User: The target is a TfoX/Sxy family protein from Micrococcales, with this sequence: MTDPPGAGGHQDLAVLDLLARRYADDPLVERGTMFRGPGLRVGGKIFAFLGHGDRLIVKVPRRRADSAVASGAAEPVTMGQRTMKEWVAFPAVADDAPATERLWLSAADEAYAYVKSLGGS

The starting design is an 88-residue minibinder: MITVEELKKKIKSSSKEEAADILEEFREEIGSIEEFEKYKEKYENEAKDPLKSALFSFIRTIIKLNLNKEEIKDSVEFFYDLLEEEEQ

Folding the sequences together gives this model.
């Protein structure tokens, strides 16, 4: 599949572009994919990508992932019968592009910091 | 045909490049999503193991989306995270 990043609604593509520009000053950040979902890597490792159903999927510390799911702010991410401990999904805020932007920028920043720290300082 | 346990062990001890080769070869050997479902039924008891269930889900995705080698290599990173969680 060579189509542009999993083209959900127009807002999803715009926010992903905004996310990419947010990290433009960090040469360790580059675009990537996960299961053909468009995303971002830092130090060669994915930290955020667009998943099925207009969701931003991010890697964060387990304690943060657990609290986000428990509060209802994010949804768990599963593979088969396994729930991923450090991945959670933030659905787009329906019909509210500014709210989606704020939510996804905040989630991406947390994931960026975490994944970058795993890459050796 | 490689067993799901053997496949898991090979992937776990491999680089992303090696894992992508192994999975691409497995997909070619299986041939179709229908044949993969038959393979899954043969290993039904092992599919109850959560980690092996995750591997089946990953392989199903590779077949259904017909991911190329680079896409498999990118996506196997997700499965490696799961493997590391299992060991901790």
């Amino acid at each position: 599949m060579t189509d542009p990043p999993g083209a959900g609604g127009h807002q999803d593509l715009a926010v992903l572009d905004l996310l990419a520009r947010r990290y433009a000053d960090d040469p360790l950040v580059e675009r990537g994919t996960m299961f053909r979902g468009p995303g971002l890597r830092v130090g060669g490792k994915i930290f955020a990508f667009l998943g099925h159903g207009d969701r931003l999927i991010v890697k964060v510390p387990r304690r943060r992932a657990d609290s986000a799911v428990a509060s209802g702010a994010a949804e768990p991410v599963t593979m088969g019968q396994r729930t991923m401990k450090e991945w959670v999904a933030f659905p787009a805020v329906a019909d509210d592009a500014p709210a989606t932007e704020r939510l996804w920028l905040s989630a991406a920043d947390e994931a960026y910091a975490y994944v970058k720290s795993l890459g050796g300082s | 045909m490689i067993t799901v346990e053997e496949l898991k062990k090979k992937i776990k001890s491999s680089s992303k490049e090696e894992a992508a080769d192994i999975l691409e070869e497995f997909r070619e050997e299986i041939g179709s999503i229908e044949e993969f479902e038959k393979y899954k039924e043969k290993y039904e008891n092992e599919a109850k193991d959560p980690l092996k269930s995750a591997l089946f889900s990953f392989i199903r995705t590779i077949i259904k989306l017909n991911l190329n080698k680079e896409e498999i290599k990118d996506s196997v990173e997700f499965f490696y995270d799961l493997l590391e969680e299992e060991e901790q």

How does it sit on the target?

Expert: All structures and outcomes here come from computation, not from laboratory measurement. The binder docks mainly through helices 4 and 5. Its F78 sits in a hydrophobic patch formed by target M34, F35, F49, V77, M79, M84 and W87, with binder A54, F58 and L82 packing alongside. Around them, binder acids pair with target bases: E71 with R36, D74 and E77 with R41, D81 with K59, and E85 and E86 with R82.

User: What happens with L to A at position 51, L to E at position 67 and E to N at position 71 of the binder?

Expert: This candidate ranks worse than the start. In the loop between helices 4 and 5, E67 gives up leucine's packing on target R36 for a hydrogen bond to its backbone and contact with F35. N71 meets target T33 but loses the R36 salt bridge, while position 51 only grazes the target either way. A looser hold on R36 may be the cost.

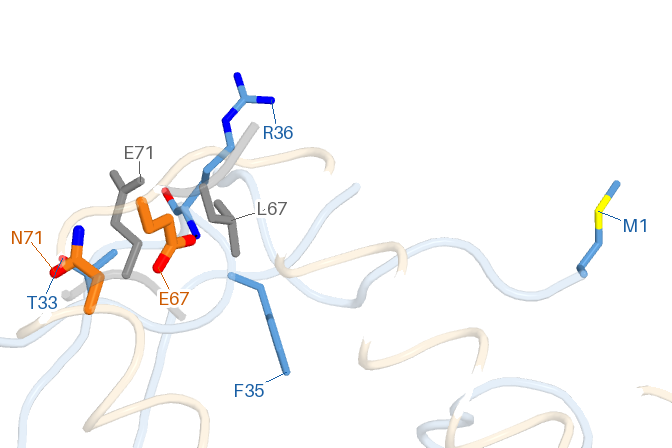
L to E at position 67 and E to N at position 71 near target T33, F35 and R36, with old side chains gray, new ones orange and target residues blue. The close-ups each come from a single predicted structure, whose polar contacts are dashed; the discussion ignores those that don't recur across predictions.

User: What about S to N at position 53, A to S at position 54 and L to E at position 65, all in helix 4?

Expert: Together they are predicted to be harmless, and the start remains the running best. N53 keeps serine's contacts with target Q81, S54 adds a hydrogen bond to the backbone of target M79, and E65 packs against target R36 in place of a backbone hydrogen bond. Gains and losses may cancel.

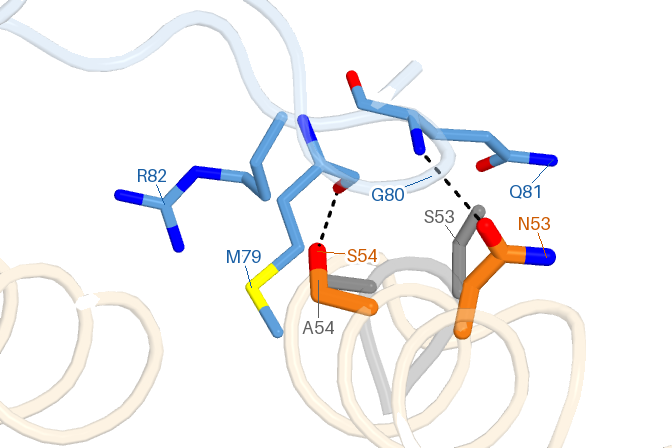
A to S at position 54 and S to N at position 53, beside target M79 through R82.

User: And E to N at position 71 alone, in helix 5?

Expert: It ranks about the same as the start. The salt bridge to target R36 goes, but asparagine rests against T33 and F35 and bonds to the F35 backbone, which plausibly compensates. The earlier triple's setback therefore probably involves position 51 or 67.

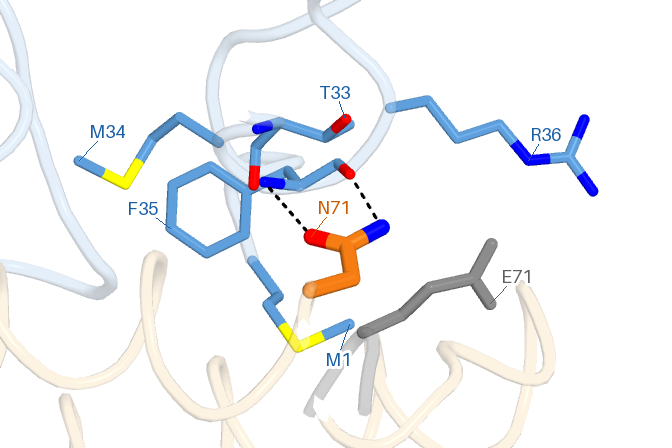
E to N at position 71, with target T33 through R36.

User: How does helix 5 take E to I at position 77, F to L at position 78 and D to N at position 81?

Expert: The candidate is predicted to bind far worse, and no reliable docked arrangement emerges. The original residues supply salt bridges to target R41 and K59, plus the ring in the hydrophobic patch. Removing both charges while shrinking that anchor probably undermines the interface, though the blame cannot be divided.

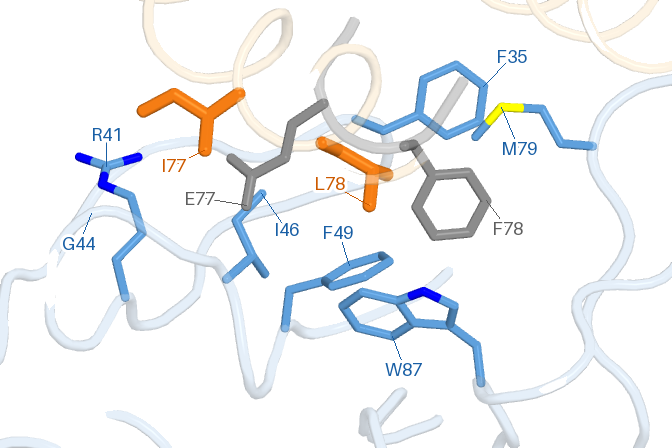
F to L at position 78 and E to I at position 77, with target F35, R41, I46, F49, M79 and W87.

User: What about S to N at position 53, L to E at position 65 and F to Y at position 79?

Expert: This is expected to be a stronger binder, and all three mutations carry forward in the new running best. N53 preserves the contacts with target Q81, and E65 now forms a salt bridge with target R36. In helix 5, binder Y79 packs against target M79, which phenylalanine only brushes. Both charge pairing and packing could contribute, but neither is tested separately.

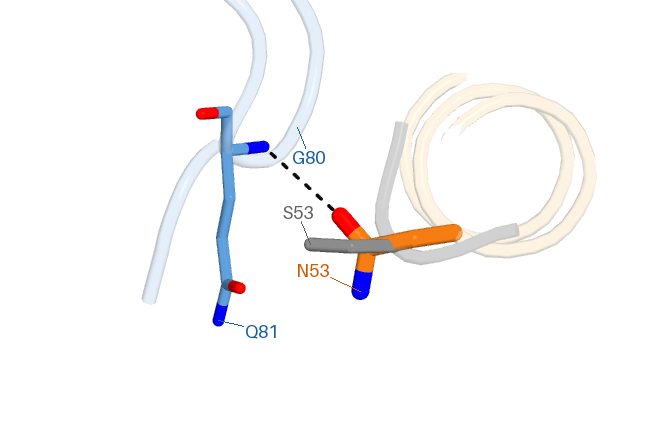
S to N at position 53, beside target G80 and Q81.

User: What does A to S at position 54 do on that design?

Expert: It is predicted to be harmful and is not kept. Serine retains the packing against target M79 and adds a hydrogen bond to its backbone. That bond may not repay the cost of stripping water from a hydroxyl beside a hydrophobic side chain.

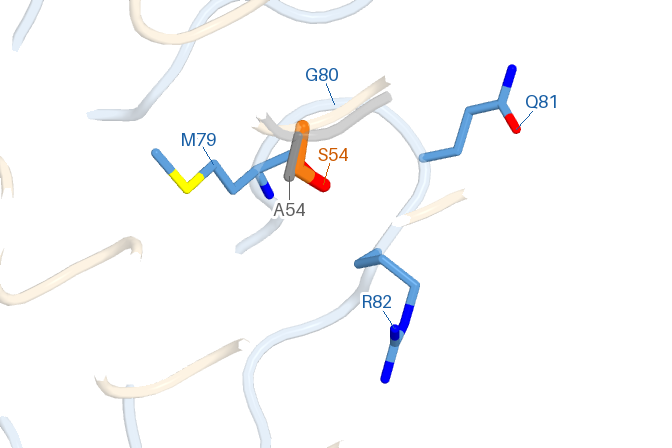
A to S at position 54, with target M79 through R82.

User: And S to G at position 75, in helix 5?

Expert: The candidate is predicted to bind more tightly and becomes the running best. Serine packs against target F35 and bonds to its backbone, whereas glycine only skims M34, F35 and M79. Elsewhere, binder S57 gains a hydrogen bond to the backbone of target G80, and E71 gains packing on target R36. Glycine usually destabilizes helices, but removing this side chain may let the surfaces settle together differently.

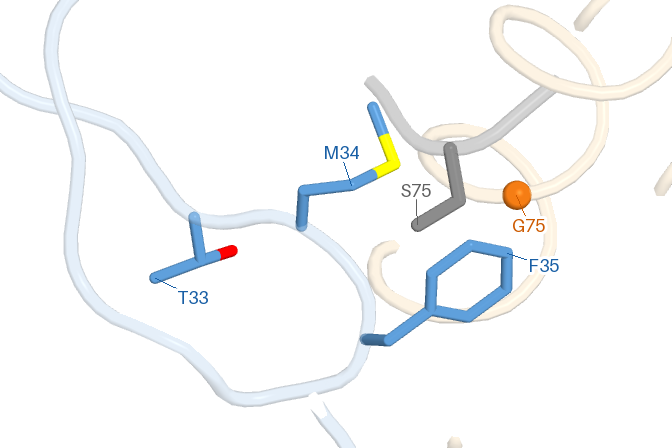
S to G at position 75, near target T33, M34 and F35.

User: With G75 in place, what about I to E at position 33, A to S at position 54 and E to D at position 77?

Expert: That ranks worse. Binder position 33, in helix 3, has no lasting target contact, and S54 again bonds to the backbone of target M79. The shorter D77 touches target K45 but loses glutamate's M34 packing, R41 salt bridge and I46 backbone bond. Lost reach could matter, but S54 is also a suspect.

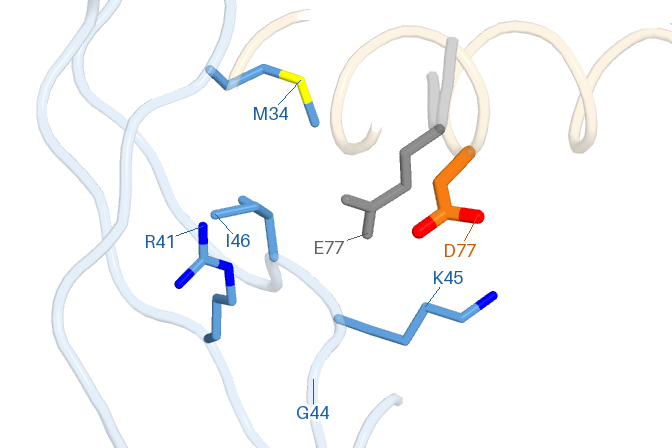
E to D at position 77, with target M34, R41, K45 and I46.

User: How does A to S at position 54 fare alone on this running best?

Expert: It is predicted to bind far more weakly. The bond to the backbone of target M79 appears again, while binder E71 loses packing on target R36, E77 loses packing on M34, and E85 loses its bond to the backbone of target E86. Accommodating the hydroxyl may shift helix 5.

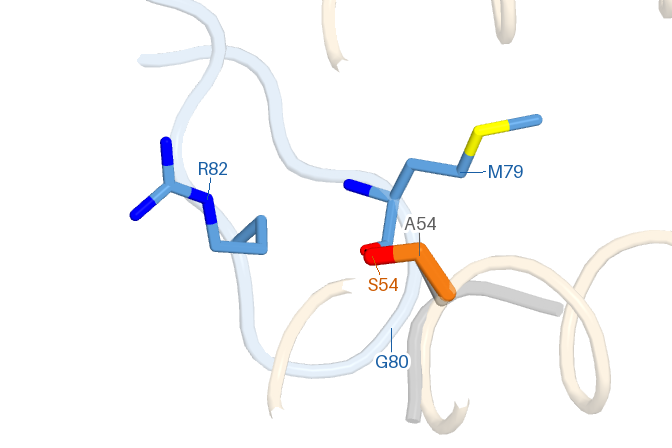
A to S at position 54, near target M79, G80 and R82.

User: What about F to L at position 36 with A to S at position 54 and E to D at position 77?

Expert: This candidate is expected to be a weaker binder than the running best. Position 36 in helix 3 stays off the interface, S54 makes its usual bond, and D77 again trades glutamate's contacts for target K45. Since S54 alone does more damage, the result does not establish that D77 is harmful.

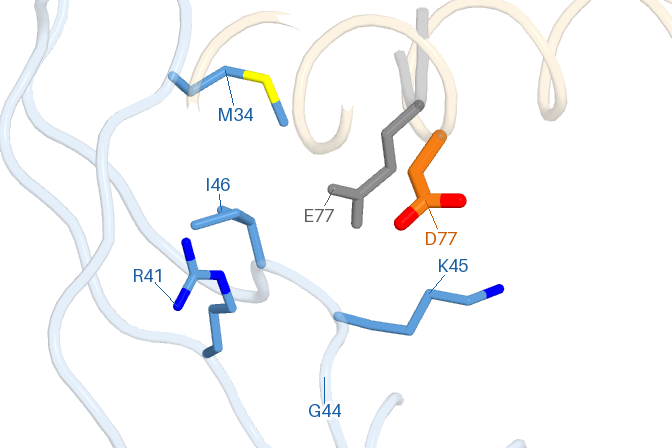
E to D at position 77, beside target M34, R41 and G44 through I46.

User: And K to F at position 40, in helix 3?

Expert: The mutation is predicted to be harmful. Neither residue holds a contact with the target, so the interface offers no explanation.

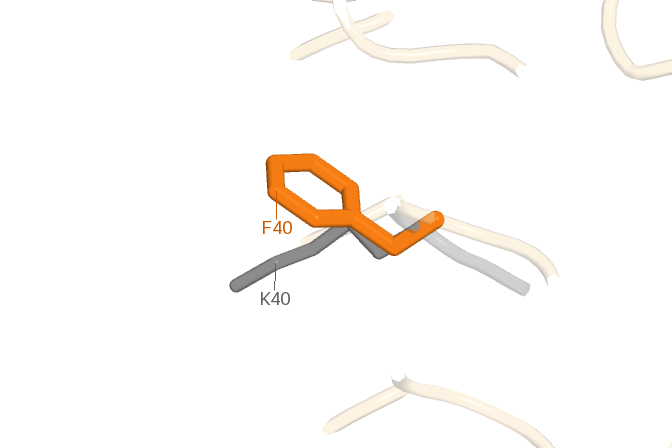
K to F at position 40, with no target residue near enough to draw.

User: What about T to S at position 3?

Expert: It is predicted to be harmless, but is not carried forward. Both small hydroxyl residues sit in a loop near the binder's N terminus without engaging the target.

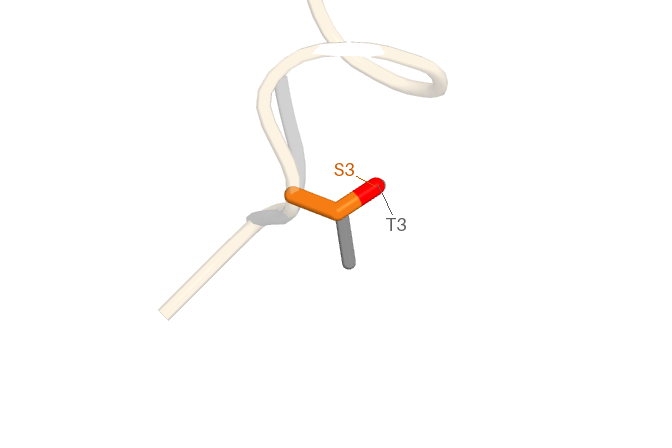
T to S at position 3, with no target residue close enough to show.

User: How do A to S at position 54, S to V at position 57 and I to V at position 62 fare in helix 4?

Expert: The candidate is predicted to bind worse. V57 touches target P4 but lacks the hydroxyl that bonds to the G80 backbone, and binder E65 loses its salt bridge to target R36. Position 62 makes no regular target contact. With S54 present and bonded to target M79, the valines' own effects are unclear.

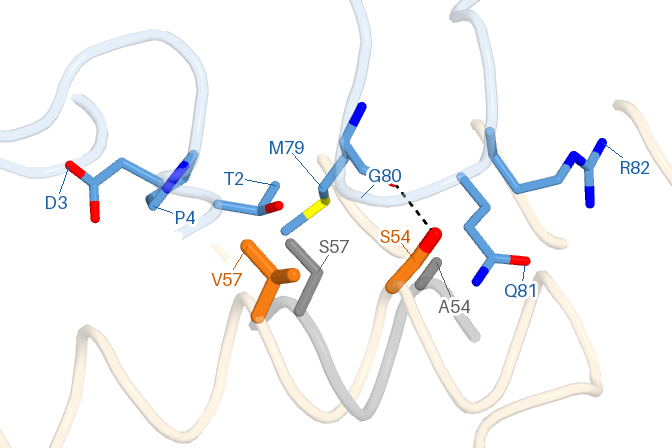
S to V at position 57 and A to S at position 54, with target P4 and M79 through R82.

User: What about E to G at position 35, A to S at position 54 and T to S at position 61?

Expert: This ranks far worse. In helix 4, S61 picks up target P4 and S54 bonds to the M79 backbone, while S57 loses its bond to target G80. Binder G35, off the interface, could loosen helix 3, but S54 alone already produces a large drop.

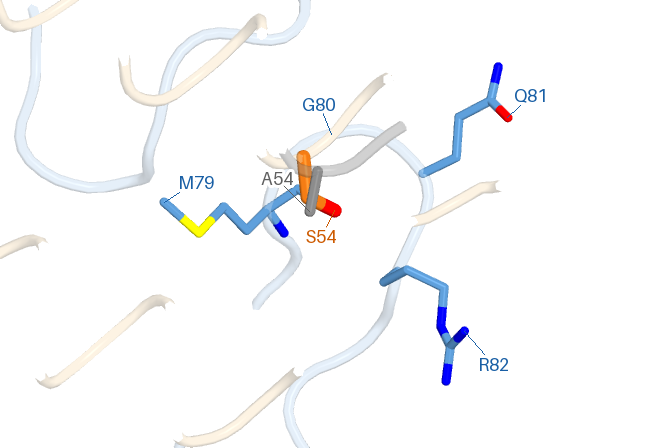
A to S at position 54, alongside target M79 through R82.

User: And A to M at position 54, F to W at position 58 and D to E at position 74?

Expert: It is expected to be a far weaker binder, with no dependable pose from which to read new contacts. In the running best, A54 and F58 lie against target M79, F58 also meets F35, and D74 engages T33, M34 and R41. Every replacement is larger, so crowding is a plausible cause.

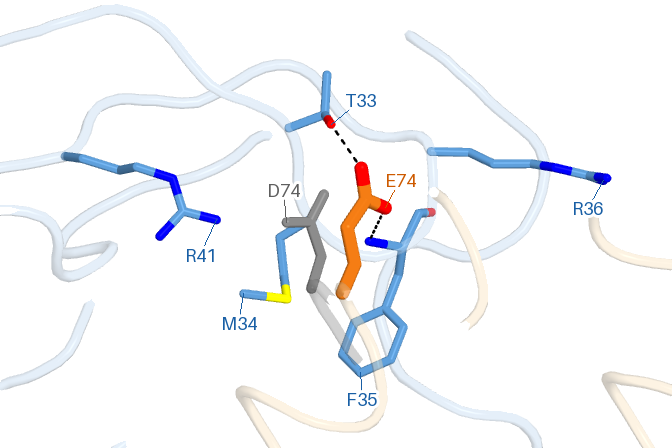
D to E at position 74, with target T33 through R36 and R41.

User: What does A to I at position 47, in helix 3, do?

Expert: It ranks worse. Neither side chain makes a stable target contact, and the small changes elsewhere do not account for the drop.

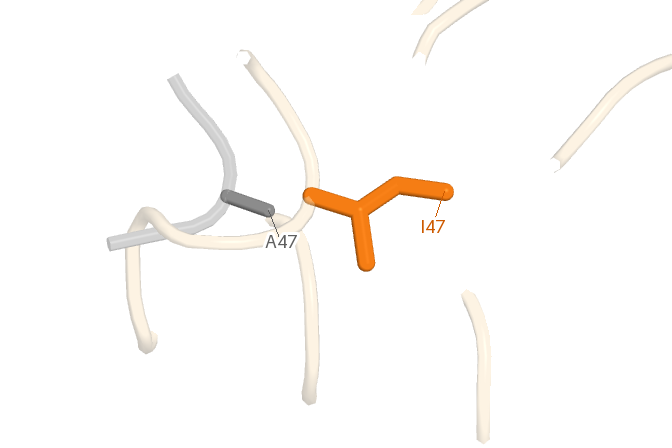
A to I at position 47, with no target residue within drawing range.

User: Which design is best overall?

Expert: It carries S to N at position 53, L to E at position 65, S to G at position 75 and F to Y at position 79. It ranks far better than the start and has a confidently predicted interface.

Its sequence is: MITVEELKKKIKSSSKEEAADILEEFREEIGSIEEFEKYKEKYENEAKDPLKNALFSFIRTIIKENLNKEEIKDGVEFYYDLLEEEEQ

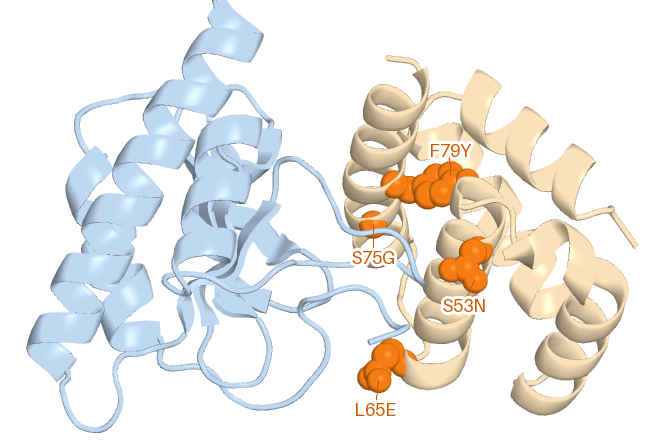
The whole final complex, with the target pale blue, the binder pale orange and side chains that differ from the start as orange spheres.

User: What does this target want from a binder?

Expert: The predictions favor a hydrophobic center with an acidic rim. Binder F78 fills the central patch, supported by F58, Y79 and L82 around target M79. Acids at binder positions 65, 74, 77, 81, 85 and 86 meet target R36, R41, K59 and R82, while position 71 accepts glutamate or asparagine. N53 and S57 supply hydrogen bonds to the target backbone at Q81 and G80.

The clearest single-position preferences at the interface are glycine over serine at 75 and alanine over serine at 54, even though serine offers a hydrogen bond at each. N53, E65 and Y79 are supported only as a group. The predictions disfavor stripping the charges at 77 and 81 while shrinking F78, enlarging 54, 58 and 74 together, and placing bulky hydrophobic residues at 40 or 47.